# Substitutions in a minibinder against ferrous iron transport protein A

The target was ferrous iron transport protein A from Bacillales, a small protein associated with bacterial iron uptake. The site comprised a face of β-strands, the adjoining loops and a helical patch.

Target sequence: MGRYSIPLSKCTSGDNVEVIEIAVEGVLRRRLLDLGFVKGAKVDVLQKSPLGDPVAYRVKGTIIALRQEESSKIFVTKCEEKRNDHI

Starting sequence of the 91-residue minibinder: SKKARSQKFMKDIIAELKWLIKWLKLVKAQSKLQENKDYYQEGIDAAEELLAEVQKMPKDEVILTKDEVKEIEARVEKAFDLLTNLKVDHQ

The two are predicted to dock like this:
Amino acid sequence: MGRYSIPLSKCTSGDNVEVIEIAVEGVLRRRLLDLGFVKGAKVDVLQKSPLGDPVAYRVKGTIIALRQEESSKIFVTKCEEKRNDHI
Amino acid sequence: SKKARSQKFMKDIIAELKWLIKWLKLVKAQSKLQENKDYYQEGIDAAEELLAEVQKMPKDEVILTKDEVKEIEARVEKAFDLLTNLKVDHQ
Repeated sequence: MGRYSIPLSKCTSGDNVEVIEIAVEGVLRRRLLDLGFVKGAKVDVLQKSPLGDPVAYRVKGTIIALRQEESSKIFVTKCEEKRNDHI
Repeated sequence: SKKARSQKFMKDIIAELKWLIKWLKLVKAQSKLQENKDYYQEGIDAAEELLAEVQKMPKDEVILTKDEVKEIEARVEKAFDLLTNLKVDHQ
């Protein structure tokens, strides 16, 4: 992938993104992979807590909350914006 | 002022706890294993207990000490840990 990626922590509510890389290590990495945070997975950014951290996400139909220290190590690209084909 | 800072802190904590309880209930409902549901219920119970404690505090009379703020923050953090599942293995 020569495409640009950003940390998941920089995404905003309503964003639909695709996982490019997971730089998290150890037990947490394994847990994220088991939850479906794998390369190519689609992730919906749902809702930030009122003070900004953690943030709720949906991946493969499952809701999970992540703190910024974790989501900053998950790199994503925003899904290609859909063009309206009948225009 | 110290009173204004305590009122803001309590307001912020109430908002955080309500958010936490909302998402804990959703995550619990999506869980398929009873042990995971029980795990998330533990977080719900802790968060609801703290919410009730803070909501009972007389807002115009309470000035929280630094130690009291840290205690409340630690309880909130512990409950958030149950939601984020990042410091505790659940089976």

Every structure and effect described here came from computational prediction of the interface, not from measurement.

In the starting design, binder helix 1 lay across the target's S49–L51 loop and strand residues Q47, A56 and I63, while helix 3 met target P54, A65 and R67. Each round applied substitutions to the template, the best design so far, and was judged against it.

## Helix 1 and the strand face

Round 1 tested W23→F. Carrying it, the binder was predicted to interact with the target more weakly than the template did. The helix 1 tryptophan had rested against target L46, Q47, A56 and I63 and hydrogen-bonded to Q47. Phenylalanine lost L46 and the hydrogen bond, and binder W19 also lost its bond to Q47. This partly polar surface probably suited a ring with a hydrogen-bonding group.

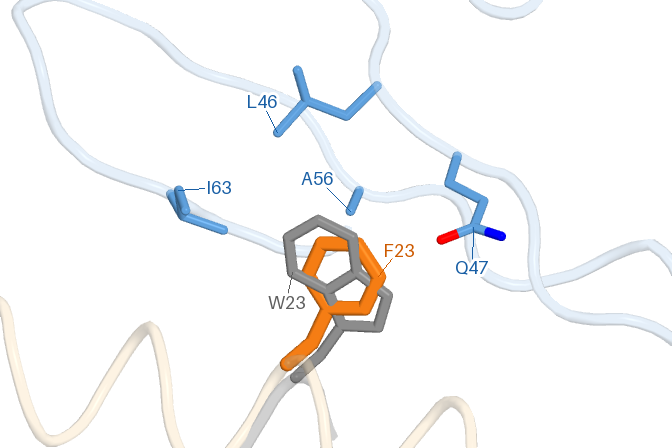
Binder W23→F beside target L46, Q47, A56 and I63, with the old side chain in gray, the new one in orange and target residues in blue. Throughout, dashed lines are the polar contacts of just the one model drawn; only those that persist from model to model count as bonds in the text.

Taken on its own, V27→K in round 2 appeared to disfavor predicted binding. Lysine kept valine's contact with target I63 and added a hydrogen bond to its backbone. Binder L26 also reached I63, but binder Q30 and T84 lost their packing against target I63 and P54, respectively. The new bond apparently did not repay the disturbance caused by a long, charged side chain.

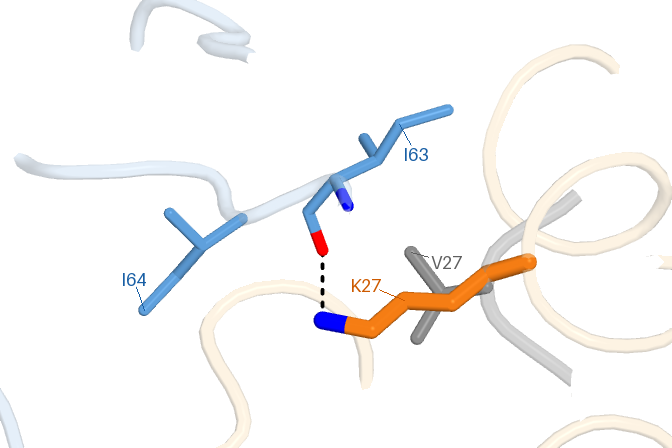
Binder V27→K beside target I63 and I64.

In round 3, V27→Y greatly weakened predicted affinity. The binder could no longer be placed reliably on the target. Together with the lysine result, this suggested that the space beside target I63 favored a compact side chain.

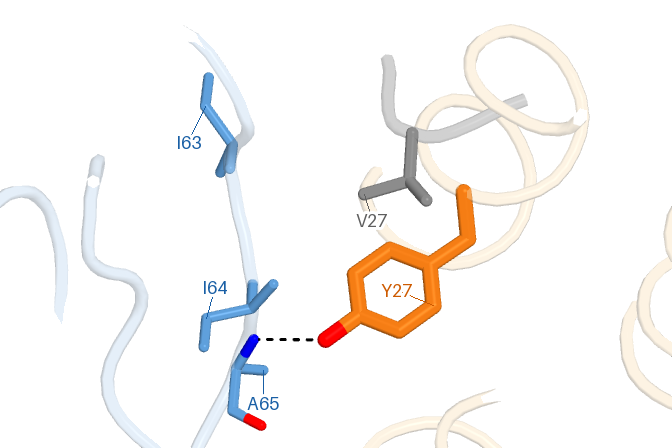
Binder V27→Y beside target I63, I64 and A65.

With S31→A in place in round 4, the binder was predicted to underperform the template. This position, in the loop after helix 1, made no persistent target contact as either residue, so the contacts did not explain the loss.

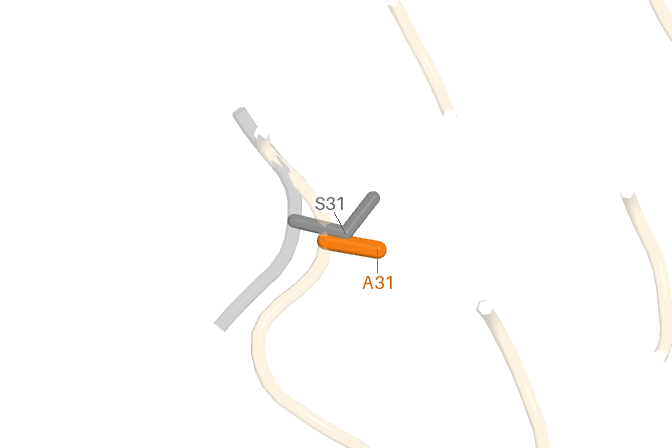
Binder S31→A, with no target residue near enough to be drawn.

Round 5 combined W23→K and D81→F. Carrying both, the binder formed a far weaker modelled interaction than the template, with no dependable binding arrangement. The pair removed the ring covering the target strands and the helix 3 carboxylate that had formed a salt bridge with target R67. Either loss could have been responsible.

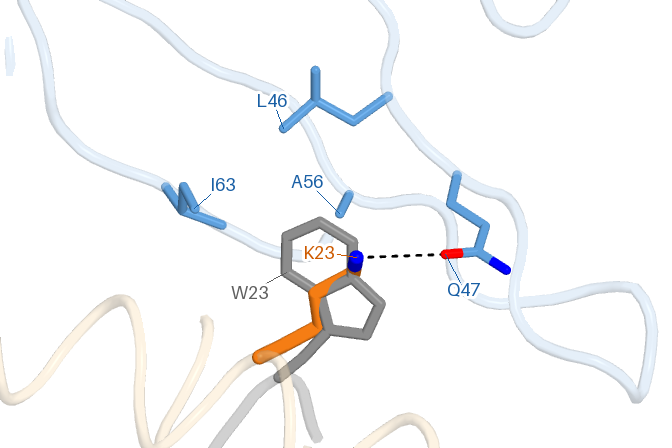
Binder W23→K beside target L46, Q47, A56 and I63.

## The target's S49–L51 loop and helical patch

Taken together, E16→N and E61→G in round 6 appeared to favor predicted binding. In helix 1, E16 had touched target L51 and hydrogen-bonded to its backbone and to target S49. The shorter, neutral asparagine gave up those bonds and lay against target P50 and L51. Binder F80 gained contact with target S49, while binder D12 lost target L51. Position 61, in a binder loop, had no lasting target contact before or after. This round could not apportion the credit, and both substitutions entered the template.

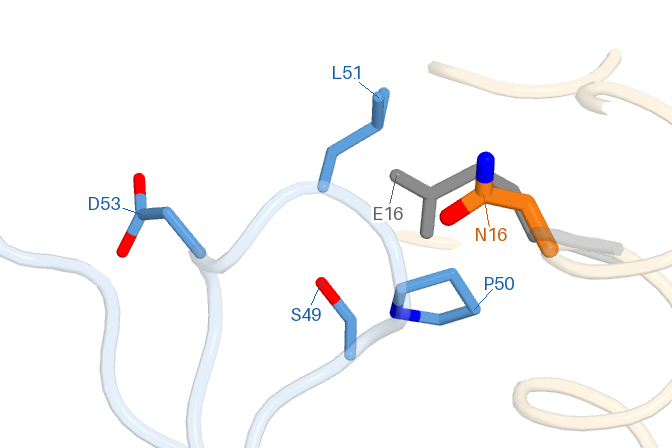
Binder E16→N beside target S49, P50, L51 and D53.

In round 7, A15→L with L86→E lowered predicted affinity. Leucine at 15 retained alanine's contact with target P50. In the template, binder loop residue L86 had nestled among target L28, R31, L32, L35, I64 and L66, whereas glutamate touched I64 and made a backbone hydrogen bond to R31. Placing a charge in this largely hydrophobic pocket was the likelier cause, although it was not tested alone.

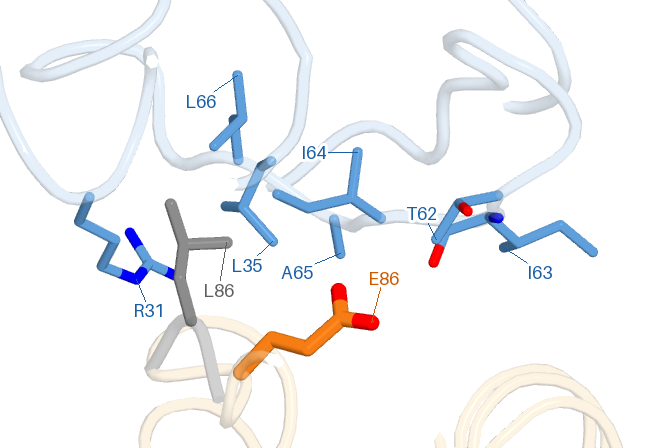
Binder L86→E beside target R31, L35, I64 and L66.

With N16→S and L83→Y in place in round 8, the binder was predicted to fall far short of the template, and its position became uncertain. Serine offered less surface to target P50 and L51, while tyrosine may have been too bulky where the helix 3 leucine had met target A65. The two effects could not be separated.

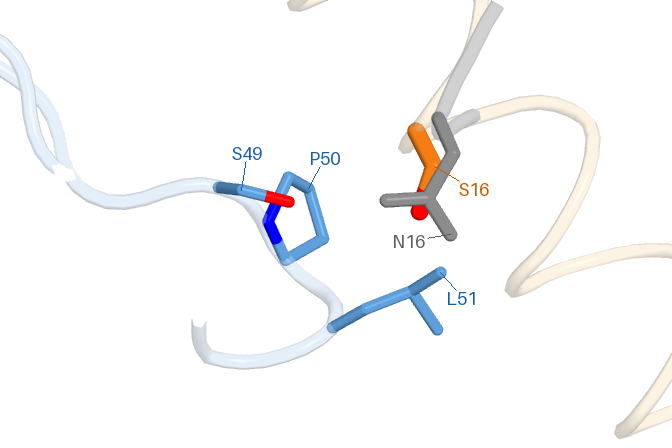
Binder N16→S beside target S49, P50 and L51.

Round 9 paired A15→Y with Q30→L. Carrying these helix 1 substitutions, the binder was expected to bind far more weakly than the template, and no reliable complex emerged. Tyrosine may have crowded target P50. Binder Q30 had contacted target T62 and I63 and hydrogen-bonded to the I63 backbone, a bond that a leucine side chain cannot supply.

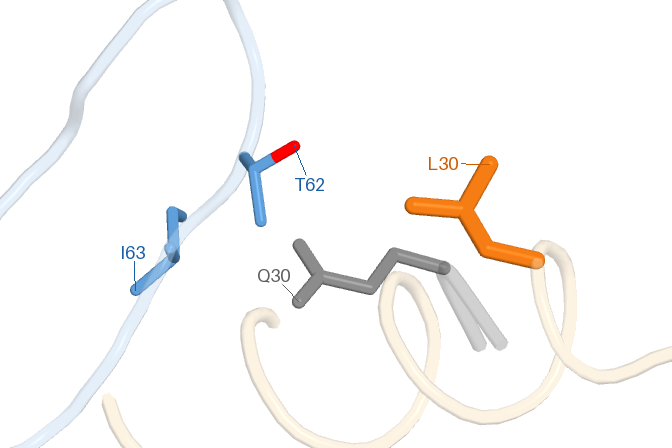
Binder Q30→L beside target T62 and I63.

Taken on its own, the reversion N16→E in round 10 appeared to strongly disfavor predicted binding. Glutamate recovered its hydrogen bonds to target S49 and the L51 backbone. Binder D12 regained target L51, binder L83 added a backbone bond with target A65, and binder Q30 lost target T62. Because binder G61 remained, this round showed that asparagine itself mattered. The added bonds did not explain the decline, but a negative charge near target D53 may have been costly.

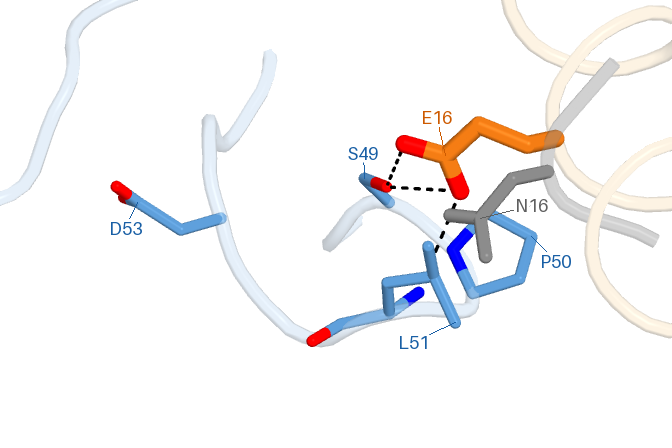
Binder N16→E beside target S49, P50, L51 and D53.

## Around target Q47 and R67

In round 11, W19→R sharply reduced predicted affinity. This helix 1 tryptophan had spanned target Q47, K48, S49, P50 and P54, hydrogen-bonding to Q47 and the K48 backbone. Arginine touched only Q47, and the binder shifted, drawing its A15 and N16 off the target loop. Binder Q30 formed new bonds to target G61 and T62, and binder E73 reached target L51. The broad indole ring had probably anchored helix 1 against the loop.

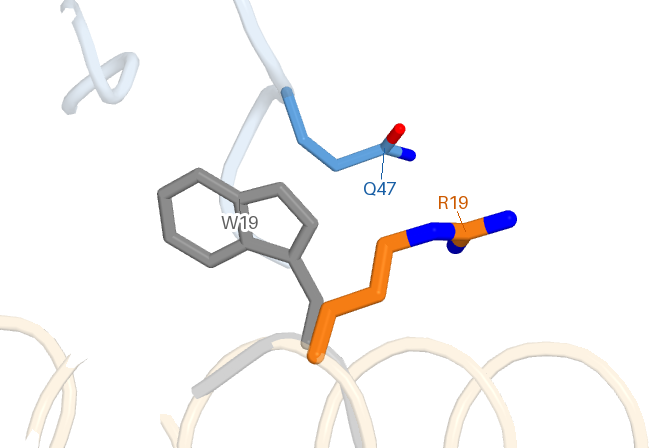
Binder W19→R beside target Q47, with the old binder laid onto the new pose.

With N16→F and E77→Y in place in round 12, the binder was predicted to underperform the template by a wide margin, leaving no trustworthy contacts to inspect. Phenylalanine may have overfilled the space by target P50 and L51, while tyrosine removed the helix 3 charge that had paired with target R67.

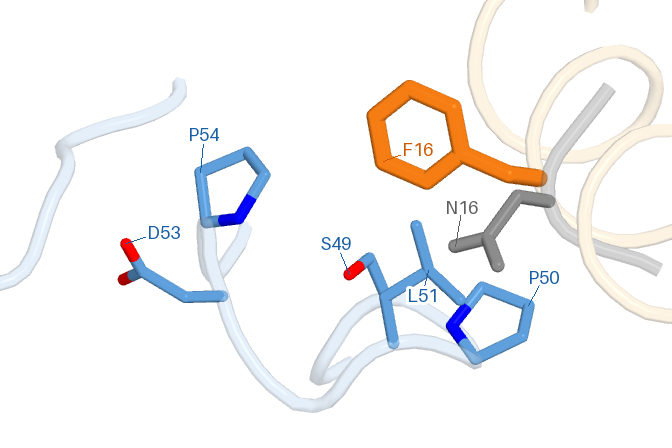
Binder N16→F beside target S49, P50, L51, D53 and P54.

Round 13 introduced W23→M and T84→F. Carrying them, the binder had a much weaker computed interaction than the template and no well-defined placement. Methionine lacked tryptophan's ring and its donor for target Q47. In helix 3, T84 had fitted against target P54, A65 and R67, where phenylalanine may have been too large.

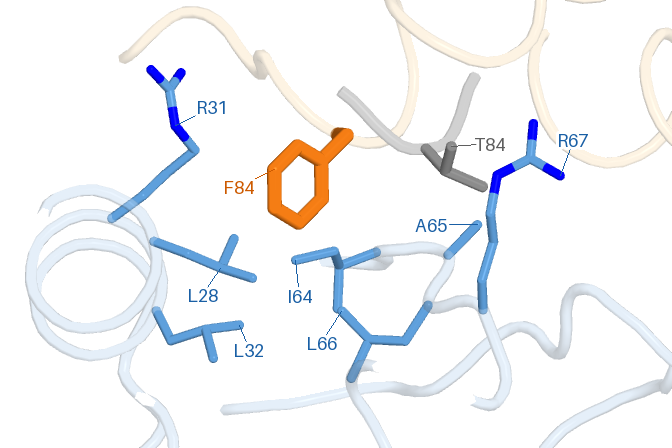
Binder T84→F beside target residues including I64, A65, L66 and R67.

Taken together, N16→E and W23→Y in round 14 appeared to disfavor predicted binding. Glutamate again bonded to target S49 and L51. Tyrosine lost target L46 but kept the Q47 hydrogen bond and contact with Q47, A56 and I63. Binder L26 gained target I63, binder W19 lost its bond to target Q47, and binder T84 lost target R67. The decline was milder than with N16→E alone, hinting that position 23 tolerated another hydrogen-bonding ring, although tyrosine was never tried singly.

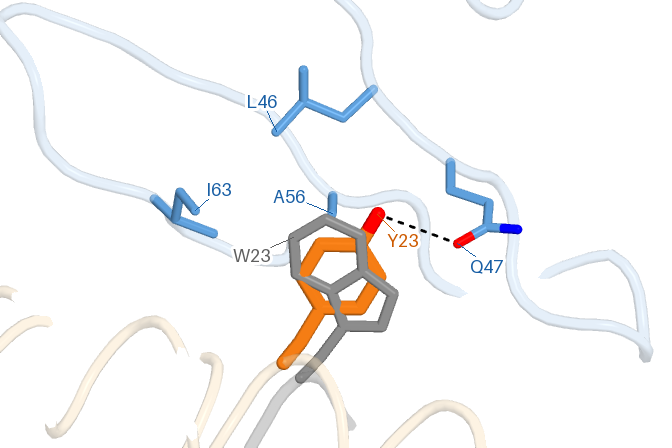
Binder W23→Y beside target L46, Q47, A56 and I63.

In round 15, W19→T weakened predicted affinity. Threonine only grazed target Q47, and the binder again moved, separating its A15 and N16 from the target loop. Binder Q30 bonded to target G61 and T62, and binder V76 met target P50. Although it cost less than arginine, threonine also seemed unable to replace tryptophan as an anchor.

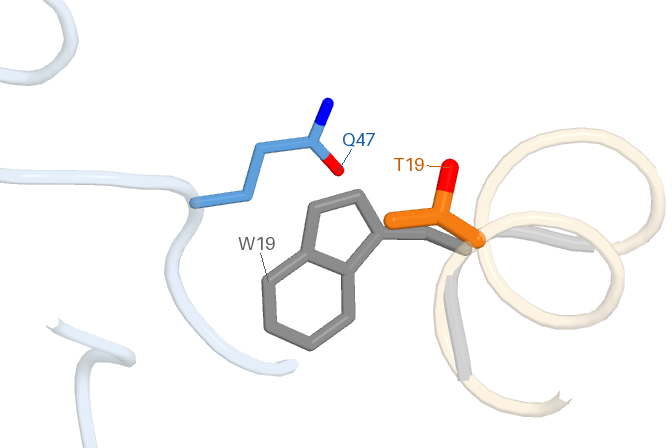
Binder W19→T beside target Q47, with the old binder laid onto the new pose.

## Helix 3 and the neighboring target loops

With D81→K in place in round 16, the binder was predicted to bind far less well than the template. The salt bridge to target R67 disappeared, lysine found no stable partner, and binder F80 lost contact with target S49. This single substitution pointed to a need for negative charge opposite the arginine, which lysine would tend to repel.

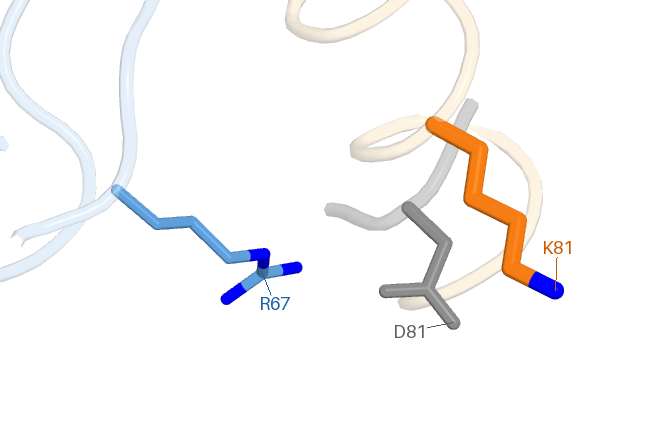
Binder D81→K beside target R67.

Round 17 combined W23→L and T84→Q. Carrying both, the binder formed a far weaker predicted interaction than the template, and its orientation was unresolved. Leucine could not hydrogen-bond to target Q47, and glutamine may have been too long for threonine's place by target P54, A65 and R67. Both T84 variants had also lost W23, so the importance of T84 remained uncertain.

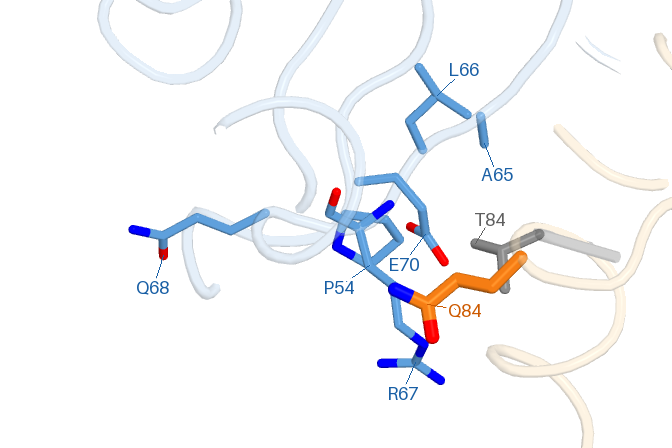
Binder T84→Q beside target P54, A65, L66 and R67, with the variant laid onto the earlier design's pose.

Taken on its own, N16→I in round 18 appeared to strongly disfavor predicted binding. Isoleucine touched target S49 instead of P50 and L51. Binder D12 gained target L51 and binder W19 gained target V55 and A56, but binder Q30 lost its bond and packing with target I63, and binder F80 lost target S49. A branched, nonpolar residue here may have altered the seating of helix 1.

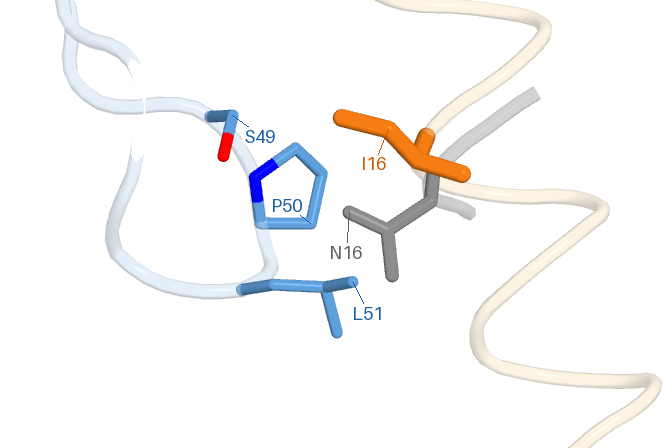
Binder N16→I beside target S49, P50 and L51.

In round 19, F80→V improved predicted affinity. The helix 3 phenylalanine had contacted target S49 and P54, whereas valine contacted P54 and R67. Binder N16 exchanged its contact with target P50 for a hydrogen bond to S49, and binder D12 regained target L51. The smaller side chain plausibly gave the target loop room to settle against helix 1. The substitution was kept.

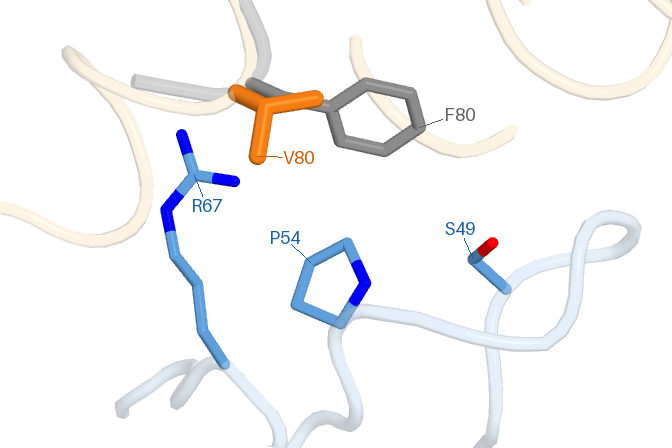
Binder F80→V beside target S49, P54 and R67.

## The complete interface

The best design overall carried E16→N, E61→G and F80→V. Its interface was modelled with confidence, and its predicted binding was far better than that of the starting design.

Final sequence: SKKARSQKFMKDIIANLKWLIKWLKLVKAQSKLQENKDYYQEGIDAAEELLAEVQKMPKDGVILTKDEVKEIEARVEKAVDLLTNLKVDHQ

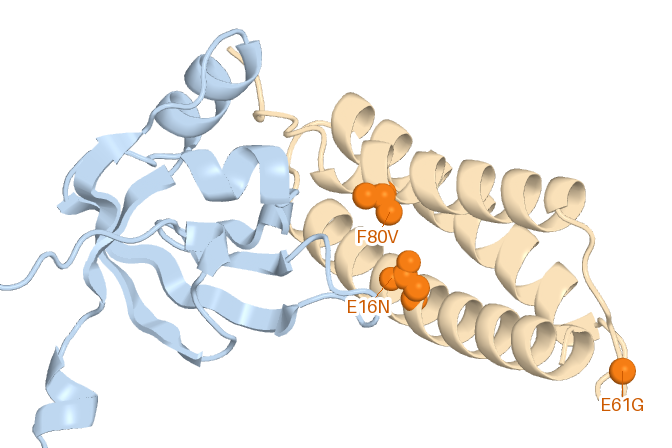
The final complex, with the target in pale blue, the binder in pale orange and side chains that differ from the start as orange spheres.

On binder helix 1, the predictions favored tryptophan at 19 to span target Q47–P50, and a hydrogen-bonding aromatic at 23, with tryptophan best supported, to cover target L46, Q47, A56 and I63. They preferred neutral, polar asparagine at 16 beside the target loop and compact valine at 27 against target I63, whose backbone was also held by binder Q30.

On helix 3, they favored valine over phenylalanine at 80 and an acidic residue at 81 facing target R67. Support for keeping binder A15, Q30, acidic E77, L83, T84 and the pocket-filling L86 was less direct, because these changed only in pairs. The predictions argued against replacing either tryptophan, adding bulk at 27, reversing the charge at 81, or placing glutamate or isoleucine at 16. Overall, they favored side chains whose size and charge suited the local surface over those that simply added hydrogen bonds.